Nanobody variants against bacterial YeeF

The target is the bacterial protein YeeF, possibly a single domain of it: MGWSFPKGGGEINGRNYSQHALERMAPDTPEVKATLTSRAIKKAEKLGYKPQIKEFSDFIKKYVDPRNIPPSVIEDAIMNTKKTPGNRSGTYVHETKDVKVIINEAGDVITVIPK

The starting binder is a 121-residue nanobody: QVQLVESGGGVVQPGRSLRLSCAASGFTFSLYNMGWYRQAPGKQRELVARIDSSSGSTNYADSVKGRFTISRDNSKNTMYLQMNSLKPEDTAVYYCAAGLDIDGYYDDAYWGQGTQVTVSS

Numbering runs sequentially along each chain, with no antibody scheme. On YeeF, the site joins a helical face carrying Lys54, Glu55, Asp58, Phe59 and Lys62 to a loop around Asn87 and Arg88 and the strands beside it. The nanobody's CDR1 loop meets the helical face, while its CDR3 loop spans both regions.

All structures and outcomes here come from a prediction model, and no binding has been measured. Each mutant is made from, and compared with, the best design so far, called the template.

1. What does Y106L do in CDR3? It gives a predicted loss. The binder's Tyr106 rests against YeeF's Asn87 and Arg88, and its backbone hydrogen-bonds to Asn87. The mutant cannot be placed reliably, but since leucine could keep the backbone bond, the missing ring is the likelier cause.

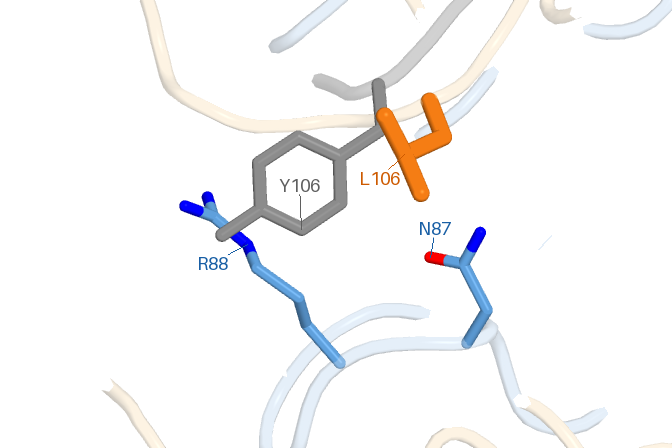
Y106L beside YeeF's Asn87 and Arg88, with the old side chain gray, the new one orange and target residues blue. Throughout, dashed lines are the polar contacts of just the one model drawn; some don't hold up in repeat predictions, and the text doesn't count them.

2. How does L100F fare? This is also a predicted loss. The binder's Leu100 sits among YeeF's Tyr49, Glu55, Asp58 and Phe59. Phenylalanine is hydrophobic too, but may be too bulky and rigid for the space, though the mutant's position is too uncertain to confirm that.

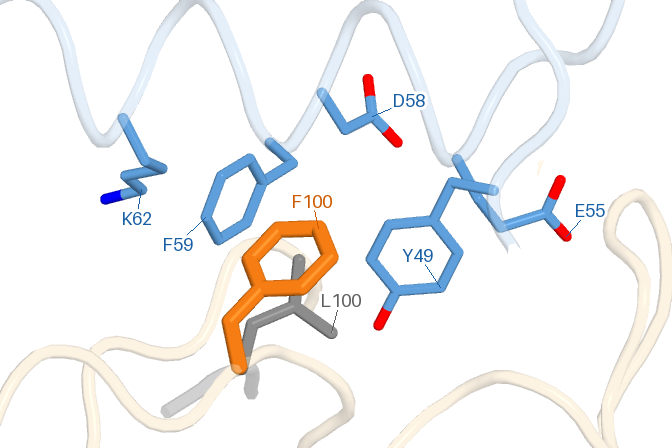
L100F with YeeF's Tyr49, Glu55, Asp58 and Phe59.

3. What happens when D103G removes a CDR3 side chain? The predicted gain is large, and this mutant becomes the template. The binder's Asp103 lies against YeeF's His20 and forms a salt bridge with Lys43, whereas glycine only grazes His20, Ile110 and Thr111. Elsewhere, the binder's Tyr105 gains contact with YeeF's Arg88, while its Leu100 and Tyr110 stop packing against the target's Tyr49 and Asp58, respectively. Glycine's flexibility may let the loop settle in a way that outweighs the lost bridge.

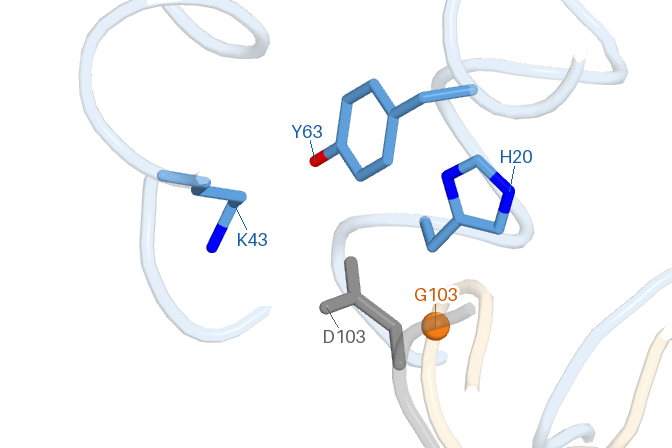
D103G with YeeF's His20, Lys43 and Tyr63.

4. What does Y32Q bring to CDR1? A large predicted loss. The binder's Tyr32 leans on YeeF's Glu55 and hydrogen-bonds to Asp58, and no dependable arrangement emerges for the mutant. Glutamine can donate hydrogen bonds, but perhaps offers too little to make up for the ring.

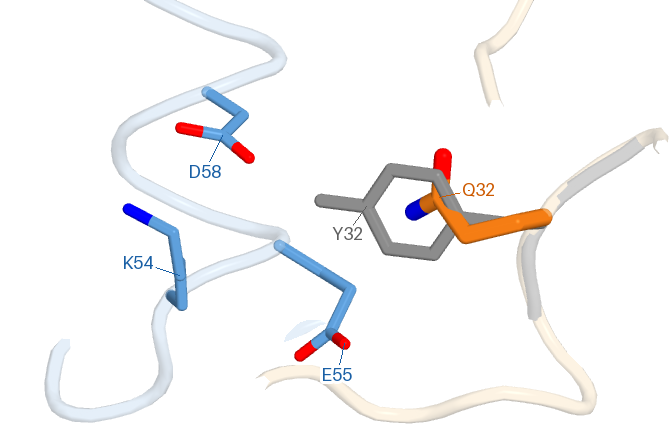
Y32Q overlaid on the template's pose, near YeeF's Lys54, Glu55 and Asp58.

5. And Y32R, at the same position? This yields a predicted gain and joins D103G in the template. The binder's Arg32 keeps the packing against YeeF's Glu55 and forms salt bridges with both Glu55 and Asp58. Its Arg50 also gains a hydrogen bond to the backbone of the target's Asn87. A long, positive side chain seems to suit this acidic patch better than either neutral one.

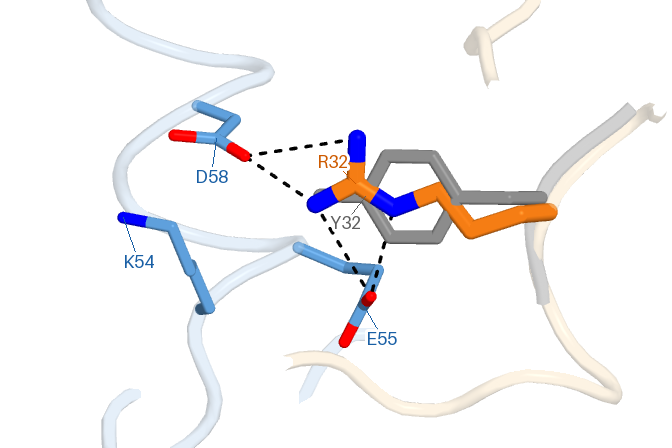
Y32R with YeeF's Lys54, Glu55 and Asp58.

6. What comes of introducing an acid with Y106D? The result is a large predicted loss. Aspartate might in principle pair with YeeF's Arg88, but the model finds no convincing complex. As with leucine, the likely cost is the tyrosine's broad face against the target's Asn87 and Arg88.

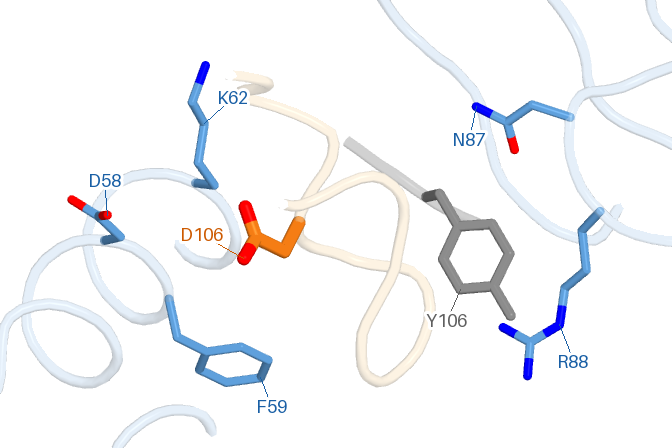
Y106D overlaid on the template's pose, with YeeF's Lys62, Asn87 and Arg88.

7. How does CDR3 respond to G104R? With a large predicted loss. In the template, the backbone of Gly104 hydrogen-bonds to YeeF's Arg88. The mutant's placement is unresolved, but arginine could distort the loop or repel that positive neighbor.

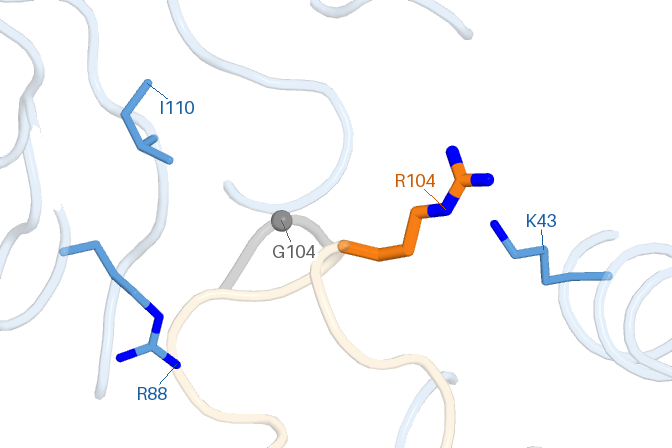
G104R with YeeF's Lys43, Arg88 and Ile110.

8. What is the effect of Y110G, at the end of CDR3? It causes a large predicted loss. The binder's Tyr110 hydrogen-bonds to YeeF's Lys54 and Asp58 and lies along the lysine. Glycine has neither hydroxyl nor ring, which probably explains why this mutant finds no clear seat.

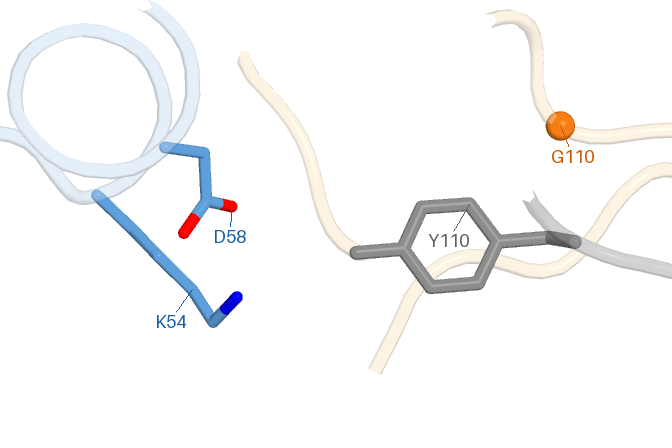
Y110G with YeeF's Lys54 and Asp58.

9. Where does Y105I leave the design? Far behind the template, with a large predicted loss. The binder's Tyr105 nestles among YeeF's Gly86, Asn87, Arg88, Thr91, Ile102, Thr111 and Ile113, and hydrogen-bonds to the Asn87 backbone. The mutant gives no trustworthy structure, but a shorter, branched side chain presumably cannot span both loop and strands.

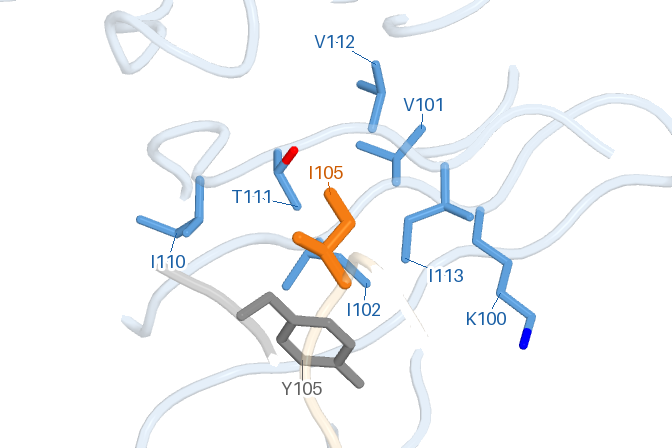
Y105I overlaid on the template's pose, near YeeF's Ile102, Thr111 and Ile113.

10. What about a charged replacement there, Y105D? Again the predicted loss is large. The mutant's contacts cannot be read with confidence. Aspartate would probably leave much of the tyrosine's space empty and put a charge near YeeF's nonpolar Ile102 and Ile113.

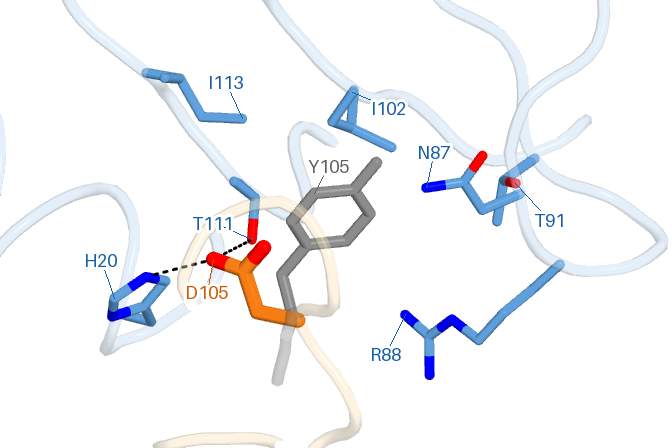
Y105D with YeeF's Asn87, Arg88, Ile102 and Ile113.

11. How does another change from aspartate to glycine, D101G, turn out? It produces a large predicted loss. The binder's Asp101 forms a salt bridge with YeeF's Arg88, and without it the docking becomes uncertain. The contrast with D103G suggests that salt bridges from one loop can differ greatly in value.

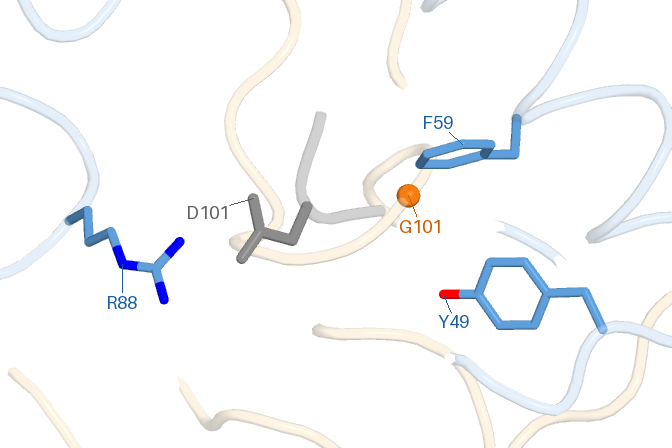
D101G overlaid on the template's pose, with YeeF's Tyr49, Phe59 and Arg88.

12. What follows from I102K in the binder? A large loss is predicted. The nanobody's Ile102 fits against YeeF's His20, Phe59, Lys62 and Tyr63. No reliable complex appears with lysine, whose charge is probably unwelcome among aromatic rings and beside another lysine.

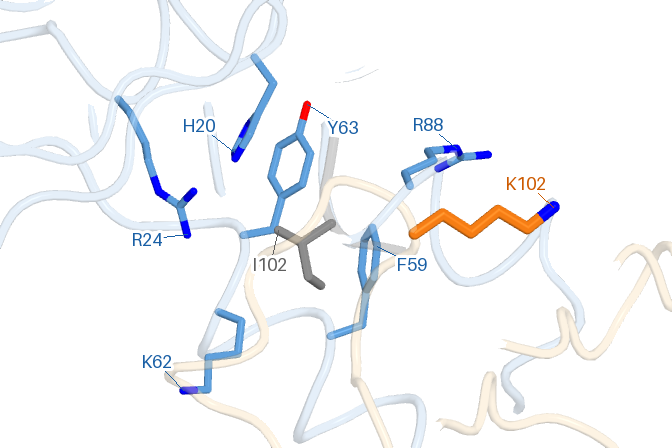
I102K overlaid on the template's pose, with YeeF's His20, Phe59, Lys62 and Tyr63.

13. How does F27R in CDR1 compare? It shows a large predicted loss. The binder's Phe27 only brushes YeeF's Glu55, and the mutant has no well-defined position, so contacts do not explain the result. Phenylalanine here often supports CDR1 from within, and that support may be lost.

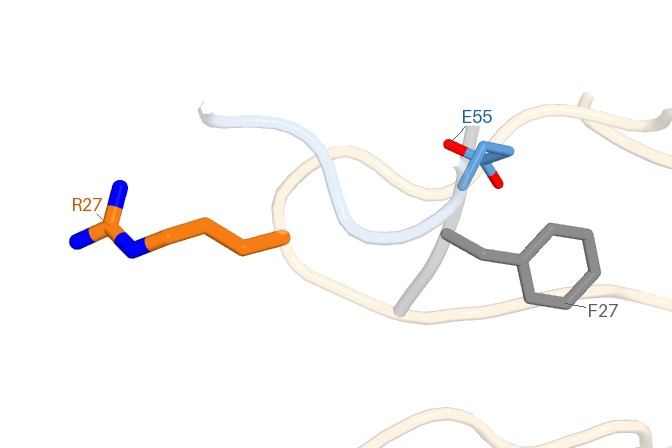
F27R overlaid on the template's pose, near YeeF's Glu55.

14. What does adding a hydroxyl through A109S do? It brings a predicted gain, making the template Y32R+D103G+A109S. Alanine and serine at this CDR3 position both make only glancing contact with YeeF's Lys62, so the interface offers no clear reason.

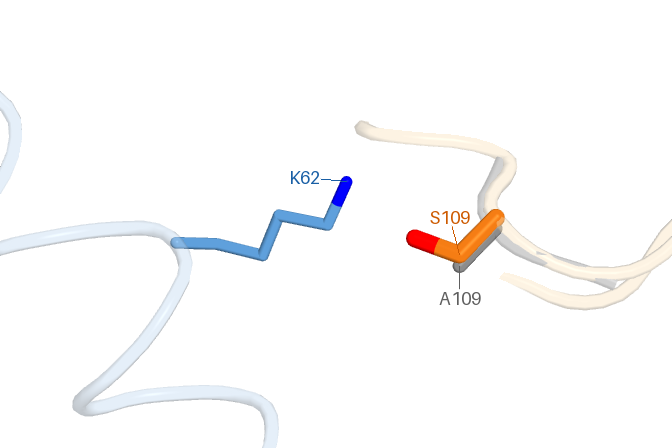
A109S beside YeeF's Lys62.

15. What if D107Y trades a charge for a ring? The outcome is a predicted loss. The binder's Asp107 forms a salt bridge with YeeF's Lys62. Tyrosine still touches that lysine and reaches the target's Ile113, but cannot form the bridge. The binder also loses packing from Leu47 to YeeF's Asn87 and from its own Ile102 to YeeF's His20, plus Gly104's hydrogen bond to the target's Arg88. The added bulk may unsettle the wider interface.

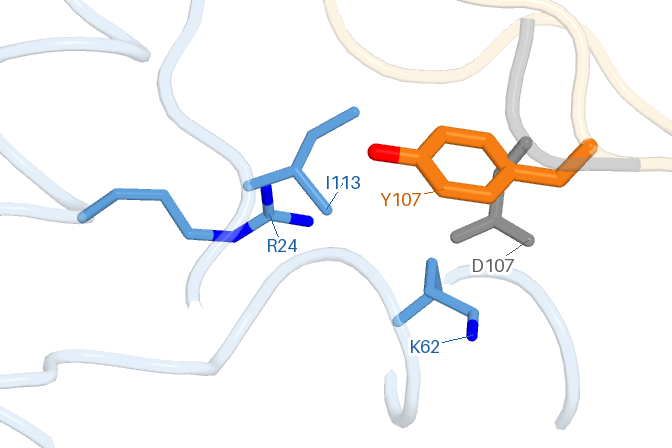
D107Y with YeeF's Arg24, Lys62 and Ile113.

16. How does a long, positive side chain perform in Y105R? It registers a large predicted loss. The model cannot settle on a binding position. Arginine has reach, but seems unable to reproduce tyrosine's fit between YeeF's Asn87 loop and the neighboring strands.

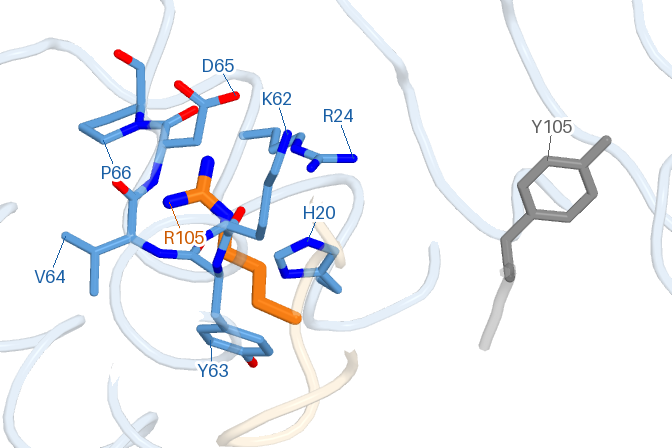
Y105R overlaid on the template's pose, near YeeF's His20, Arg24, Lys62 and Tyr63.

17. What does Y105D do now that the template includes A109S? It remains a large predicted loss. This time contacts can be read: of tyrosine's partners on YeeF, aspartate keeps only Thr111 and Ile113. The binder's Arg50 and Gly104 lose their hydrogen bonds to the target's Asn87 and Arg88, and the binder's Ile102 leaves YeeF's His20. This suggests that Tyr105 also holds other contacts in place.

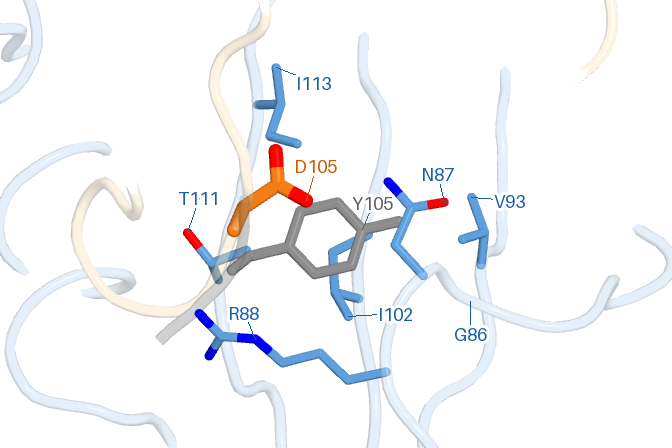
Y105D with YeeF's Asn87, Arg88, Thr111 and Ile113.

The best design of the series is Y32R+D103G+A109S, with a confidently modelled interface and a large predicted gain over the start: QVQLVESGGGVVQPGRSLRLSCAASGFTFSLRNMGWYRQAPGKQRELVARIDSSSGSTNYADSVKGRFTISRDNSKNTMYLQMNSLKPEDTAVYYCAAGLDIGGYYDDSYWGQGTQVTVSS

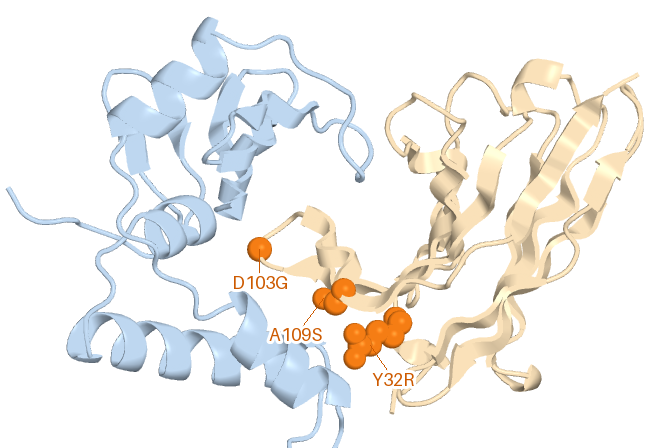
The final complex, with YeeF pale blue, the nanobody pale orange and the Y32R+D103G+A109S replacements as orange spheres.

Against YeeF's loop and strands, the predictions favor tyrosines at binder positions 105 and 106, with Asp101 and the Gly104 backbone engaging the target's Arg88. Against the helical face, they favor aliphatic Leu100 and Ile102 beside YeeF's Phe59, and Tyr110 hydrogen-bonding to its Lys54 and Asp58. Complementary charges complete the fit: the binder's Arg32 opposite YeeF's Glu55 and Asp58, and the binder's Asp107 opposite YeeF's Lys62.

The predictions also prefer Gly103, Ser109 and Phe27 in the binder, although these hardly meet the target. They argue against removing the CDR3 tyrosine rings, enlarging positions 100 or 104, dropping the acids at 101 or 107, and putting a charge at 102 or 105.